Q: The target is a bacterial GntR C-terminal domain-containing protein: MIGLVEPRQGDGTVVCDLSADSLVNPLATMLLRKRELVGELLDVRKMIEPPLAARAATHAAPEEIAYLEAILRRQREKVRSGELAIEEDSEFHYTIARAAKNSVVLKVLDVLMDLLRESRARSLQVEGRLQRSLAGHQRILNAIKRRDAAGAEAAMYQHVEEIEEIVLKKF

The starting minibinder is: SDESRDDRRWVSRFMRRLLHVLRRILRMLRENDDDDDDDDDDDDDRRENERLIALVMRYIRRVRQLLRNVRRQ

Co-folded model of the target and the binder:
Amino acid sequence: MIGLVEPRQGDGTVVCDLSADSLVNPLATMLLRKRELVGELLDVRKMIEPPLAARAATHAAPEEIAYLEAILRRQREKVRSGELAIEEDSEFHYTIARAAKNSVVLKVLDVLMDLLRESRARSLQVEGRLQRSLAGHQRILNAIKRRDAAGAEAAMYQHVEEIEEIVLKKF
Amino acid sequence: SDESRDDRRWVSRFMRRLLHVLRRILRMLRENDDDDDDDDDDDDDRRENERLIALVMRYIRRVRQLLRNVRRQ
């Protein structure tokens, strides 16, 4: 369940507010200072996310496309108010991975995005980046709506490359 | 099918690459822990570092389990 809203099962290692989630920020903050490791994590991102977007262009159900549109509407609203829209960014990538019909990759993507959380937040604070992030997501969604697998792949690759450039310039 | 086998190979390469980076992160955390053992204020830092090591080890175990599951398909 992507929205771990009601974690009552005592699985404190996932979303219970007790353990691992409280430690993601310190780990991600420490990693922000390690240019080589962050670069390697971004390279992993470029290996996996563009092919996921290509598969989503082929396999996404109309309902999944509608959900991506709803995420972008919320992201647009947050960008207007100056908010970072971290949750919408995560939901966008999660929904694409789900639409690609590979649940294993989705779970591994969660780990990758956790490790890059502070790099993602920091990059979104750069002047103009909120608008460029929204534009990047829109290009990806447009390609998915057109069922253009190669276009979706290229748009996602460009999106991650833009993030990498911003993040690595701060080193 | 061939597409499914190609998907498993691609996903496996991705997960092995992520495991490599996770292991480097773990090594970095363990080296920081070993380098400093003489300050009382370091007890809180040492405890935090130990918890971060445990977190990264959980990530490694999770990815390894997922990789095993992919290879069994």

A: Every structure and binding outcome here is a computational prediction, not an assay result.

Q: After Trp10→Phe, Met15→Leu and Ile53→Val, does the binder hold the target more or less avidly?

A: Less avidly, the predictions say, so the starting design remains the reference for comparison. In the binder's first helix, Phe10 lacks tryptophan's ring NH, losing a hydrogen bond to the target's Met47 backbone, along with contact with target Leu52. Leu15 keeps target Val108 but leaves Val104. Position 53, in the second helix, makes no lasting contact either way. No single change can be blamed.

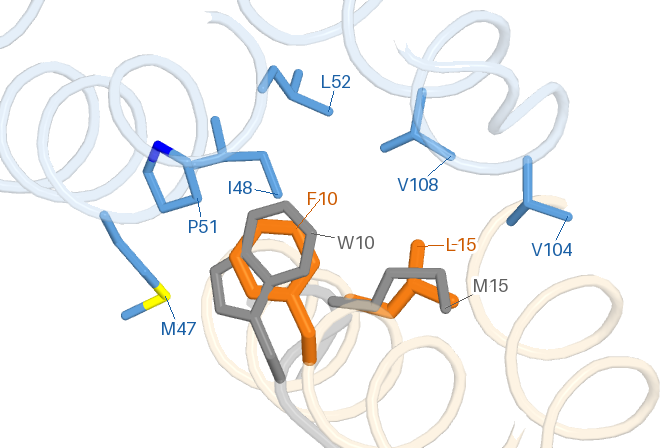
Trp10→Phe and Met15→Leu near target Met47, Ile48 and Val108, with old side chains gray, new ones orange and target residues blue. Throughout, dashed lines are the polar contacts of just the one model drawn; a bond that most other predictions lack is treated as absent in the text.

Q: With Val21→Ala, does the binder become less sticky?

A: Yes, far less in the prediction. Val21, in the first helix, rests against target Glu40 and Leu41, and alanine is probably too small to fill that space. The variant has no reliable modelled placement.

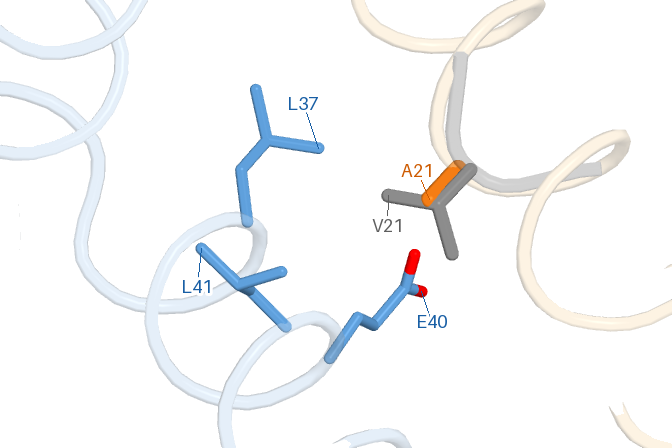
Val21→Ala beside target Leu37, Glu40 and Leu41.

Q: I only want changes that improve binding. Does Val21→Met qualify?

A: It doesn't; predicted binding falls sharply. Methionine trades target Leu41 for Val44, while the binder's Trp10 loses its hydrogen bond and its Arg17 and Arg24 lose some packing. The site seems to prefer a compact, branched side chain to a long, flexible one.

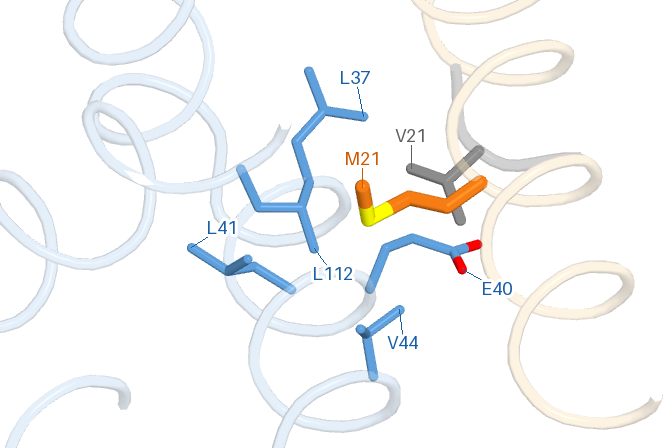
Val21→Met among target Glu40, Leu41 and Val44.

Q: Do Trp10→Phe, Arg17→Val and Leu22→Phe together make binding more or less avid?

A: Far less avid, by prediction. In the reference's first helix, Trp10 covers target Ile48, Pro51 and Leu52, Arg17 lies against Val44 and Met47, and Leu22 grazes Leu115. The candidate cannot be placed confidently, so contacts don't reveal the cause.

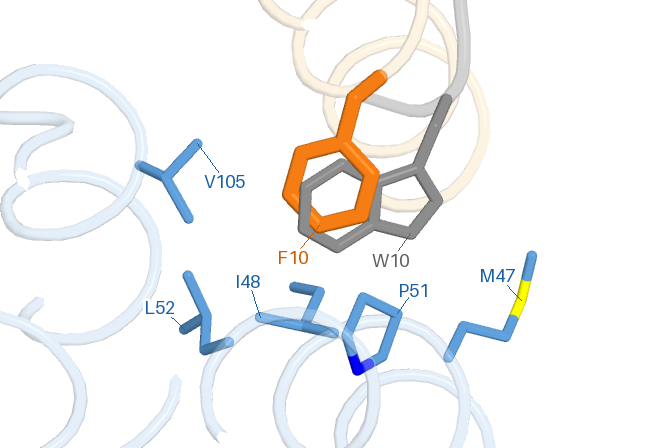
Trp10→Phe near target Met47, Ile48, Pro51 and Leu52.

Q: Does Arg24→Pro make the binder less sticky?

A: Yes, predicted binding is much weaker, with no dependable arrangement of the complex. Arg24 forms salt bridges with target Glu36 and Glu40 and leans on Leu37. Proline removes the charge and probably distorts the first helix too.

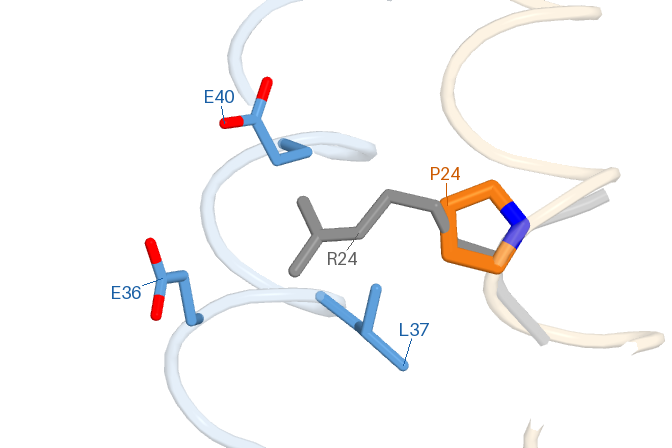
Arg24→Pro beside target Glu36, Leu37 and Glu40.

Q: Does combining Phe14→Trp, Ile25→Leu and Leu55→Ala qualify as an improvement?

A: It doesn't; predicted binding goes down. In the first helix, Trp14 gains target Met47 and Val105 but leaves Val44, and Leu25 loses target Leu31. In the second, Ala55 gives up target Leu23 and only brushes Leu27. The lost hydrophobic packing may outweigh the gains.

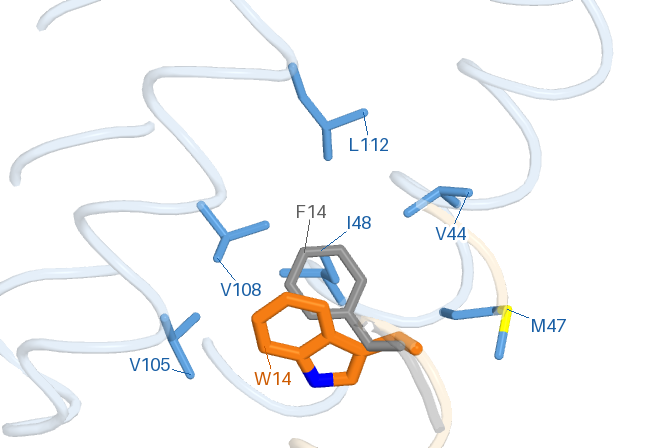
Phe14→Trp among target Val44, Met47, Ile48 and Val108.

Q: After Leu18→Phe, is binding more or less avid?

A: More avid, the model suggests, and this becomes the reference. From the first helix, leucine only just reaches target Leu41, Val44, Val108, Val111 and Leu112. Phenylalanine presses against all of them and Leu115, apparently filling an underoccupied hydrophobic pocket.

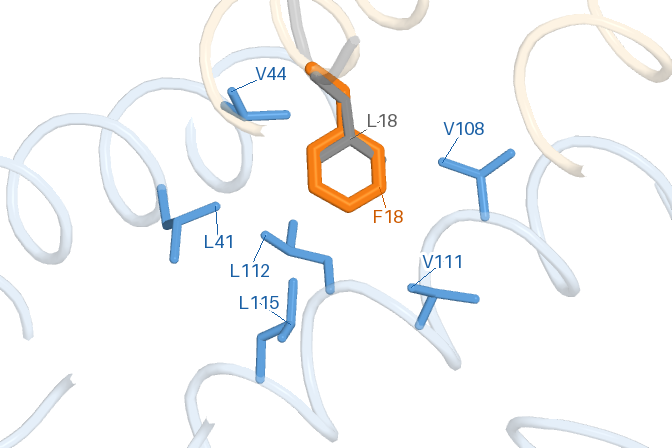
Leu18→Phe among target Leu41, Val44, Val108, Val111, Leu112 and Leu115.

Q: Is the Met28→Tyr variant less sticky?

A: No, it is predicted to be about equally sticky, so the reference stands. Late in the first helix, tyrosine keeps methionine's contacts with target Met30 and Lys34 but loses Leu37. The ring seems tolerated without adding anything.

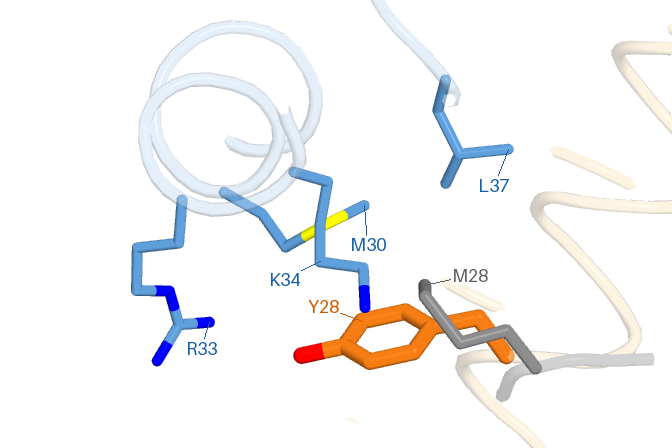
Met28→Tyr near target Met30, Lys34 and Leu37.

Q: Would Asp7→Gln earn a place by improving binding?

A: It wouldn't; predicted binding is flat. Early in the first helix, neutral glutamine gives up the salt bridge to target Arg55, only skimming that residue and Asn102. The charge pair appears dispensable.

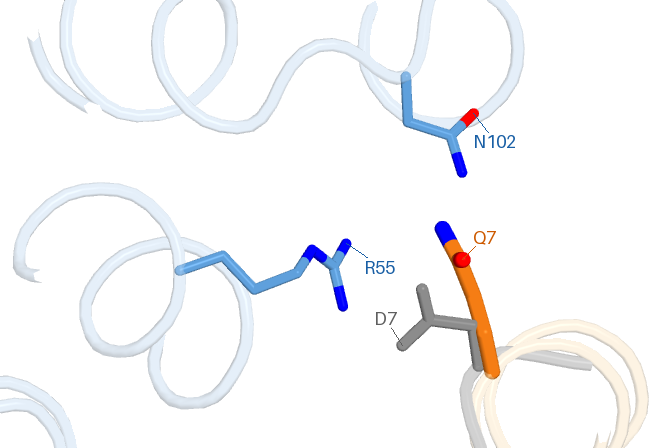
Asp7→Gln near target Arg55 and Asn102.

Q: With Phe14→Val, Leu29→Val and Arg62→Phe, does the binder hold on more or less avidly?

A: More avidly, as modelled, and all three enter the reference. Val14 keeps target Met47 and Ile48 but loses Val105 and Val108, while position 29 remains marginal. In the second helix, Arg62 has no stable contact, whereas Phe62 lies against target Lys107 and Val111. That added nonpolar contact may help, though its share isn't isolated.

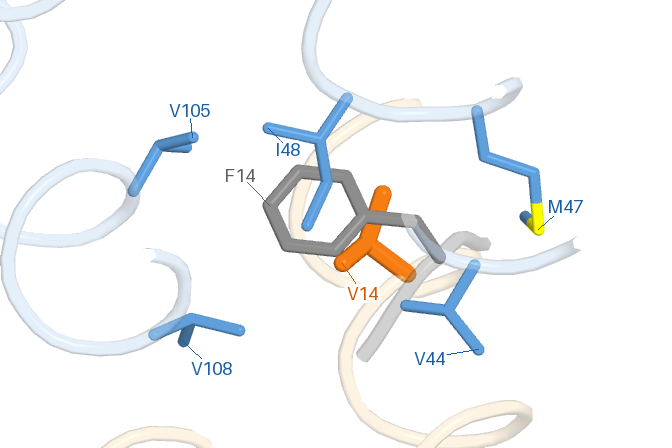
Phe14→Val near target Met47, Ile48, Val105 and Val108.

Q: Do Phe18→Leu, Leu22→Gln and Val70→Ala leave the binder less sticky?

A: Yes, a large drop is predicted. The binder's Leu18 retains only Val111 and Leu112 of the target pocket. Gln22 puts a polar group near hydrophobic target Val111 and Leu115, and Ala70, ending the second helix, loses target Val104. Underfilling the pocket likely contributes, given phenylalanine's earlier gain.

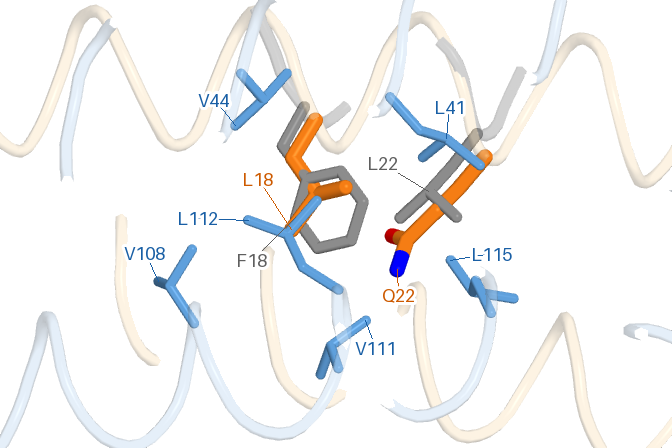
Phe18→Leu and Leu22→Gln near target Val111, Leu112 and Leu115.

Q: Do Val14→Ala, Phe62→Leu and Val70→Ala make the cut for better binding?

A: They don't; computed binding is about level, and the reference stays. Ala14 still meets target Met47 and Ile48, Leu62 keeps Lys107 but loses Val111, and Ala70 leaves Val104. New contacts from binder residues 25, 28 and 32 may compensate.

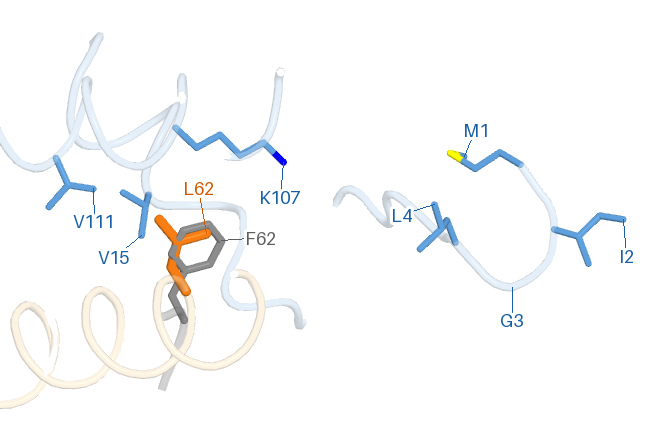
Phe62→Leu beside target Lys107 and Val111.

Q: Is binding more or less avid after Asn32→Leu, Leu55→Pro and Tyr59→Arg?

A: Less avid, according to the prediction. Leu32 gains target Met30, but Pro55 abandons target Leu18, Pro26 and Leu27 and may bend the second helix. Arg59 keeps target Val111 and forms a salt bridge with Asp114, yet loses tyrosine's hydrogen bonds and its packing against target Leu18, Leu27 and Leu115. The new contacts apparently don't offset those losses.

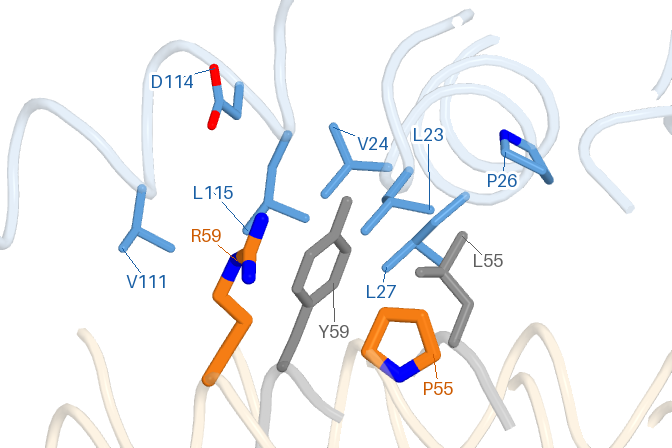
Tyr59→Arg and Leu55→Pro near target Pro26, Leu27, Val111 and Asp114.

Q: Does stickiness fall with Val21→Ile, Asn32→Pro and Leu52→Arg?

A: No, it is expected to stay about the same, so none is kept. Ile21, branched like valine, preserves contact with target Glu40 and Leu41. Pro32, at the end of the first helix, gives up only a glancing contact. In the second, Arg52 still lies along target Pro26 and Leu27, adding Met30 and a hydrogen bond to Pro26's backbone.

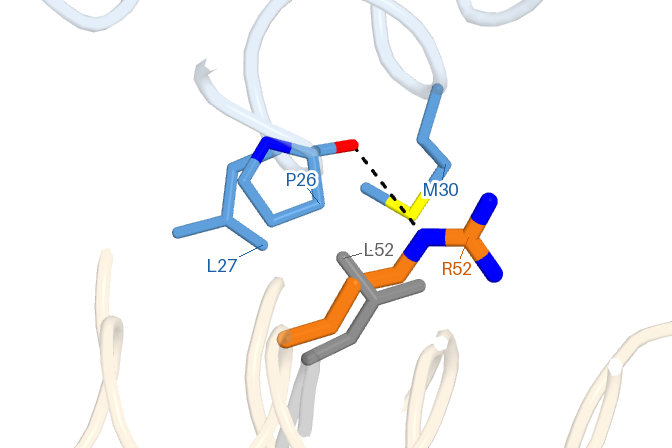
Leu52→Arg beside target Pro26, Leu27 and Met30.

Q: Does the set Asp7→Gln, Met15→Leu and Val63→Phe count as an improvement?

A: It does; predicted binding goes up, making this the reference. Gln7 again drops the salt bridge to target Arg55, and Leu15 shifts from target Val108 to Val104. In the second helix, Val63 has no persistent contact, but Phe63 reaches target Lys107, Val108 and Val111. That ring is a plausible contributor, though never tried alone. Binder Phe18 meanwhile loses target Leu41 and Leu115.

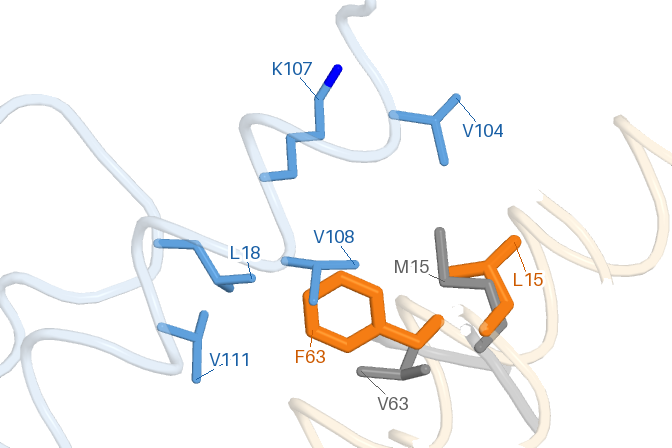
Val63→Phe and Met15→Leu near target Val104, Lys107, Val108 and Val111.

Q: After Asn32→Glu, Arg51→Gly and Tyr59→Phe, is binding more or less avid?

A: Apparently neither; predicted binding looks unchanged, as does the reference. Glu32 gains a salt bridge with target Lys34 and packing against Met30. In the second helix, Gly51 nearly loses target Leu23, and Phe59 keeps target Val111 but not Leu18. Gains and losses may cancel.

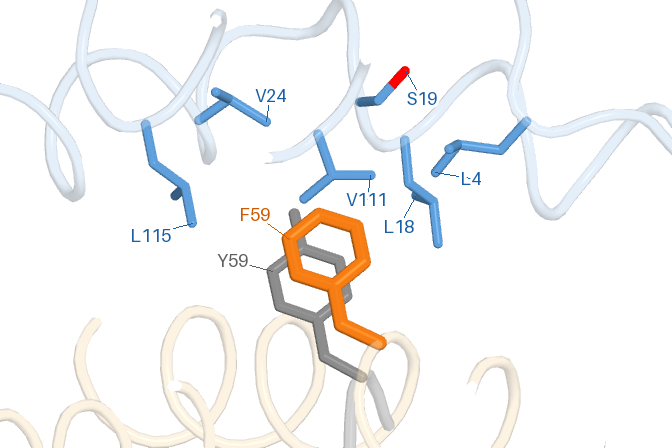
Tyr59→Phe near target Leu18 and Val111.

Q: With Trp10→Phe, Val11→Thr and Arg51→Gly, does the binder become less sticky?

A: No, about equally sticky in the model, so the reference holds. Phe10 loses the backbone hydrogen bond and contact with target Ile48 and Leu52, and Gly51 again scarcely reaches Leu23. Thr11 keeps valine's packing against target Val104 and Val105 while hydrogen-bonding to Asn102. That bond, plus new contacts from binder Glu3 and Gln7, may make up the difference.

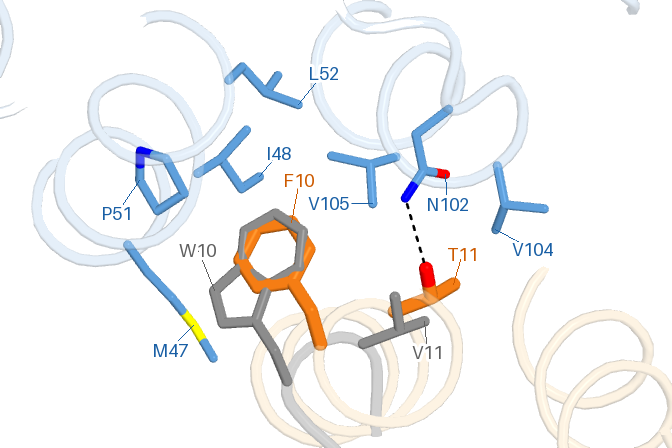
Trp10→Phe and Val11→Thr near target Met47, Pro51, Asn102 and Val105.

Q: Which design comes out best overall?

A: The one carrying Asp7→Gln, Phe14→Val, Met15→Leu, Leu18→Phe, Leu29→Val, Arg62→Phe and Val63→Phe. It is predicted to bind far better than the start, with a confidently modelled interface.

Its sequence is: SDESRDQRRWVSRVLRRFLHVLRRILRMVRENDDDDDDDDDDDDDRRENERLIALVMRYIRFFRQLLRNVRRQ

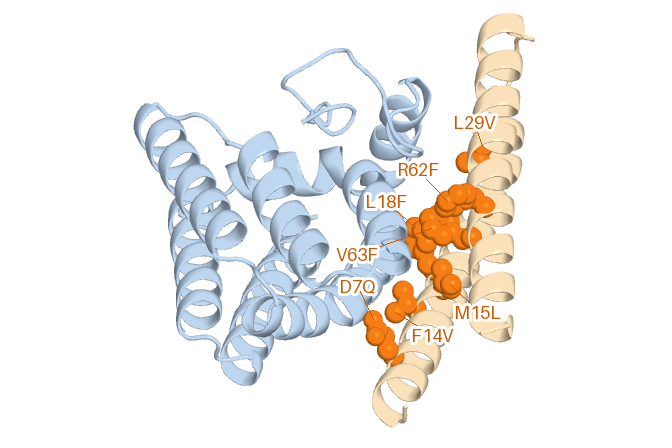
The whole final complex, with the target pale blue, the binder pale orange and side chains that differ from the start as orange spheres.

Q: What does this target want from a binder?

A: The predictions favor hydrophobic packing from both helices. The clearest preferences are phenylalanine at binder position 18, against target Val44, Val108, Val111 and Leu112, and a compact, branched side chain at 21, against Glu40 and Leu41. They also favor keeping Arg24 opposite target Glu36 and Glu40.

Evidence from combined changes supports aromatic rings at binder positions 62 and 63 near target Lys107, an aromatic at 59, leucine at 55 and a small hydrophobic residue at 14. Trp10 packs broadly near target Ile48, though it seems replaceable in some settings.

The predictions argue against alanine or methionine at 21, shrinking Phe18, and proline within the contacting stretches of either helix. Candidates that add salt bridges at the interface's edges show no predicted gain.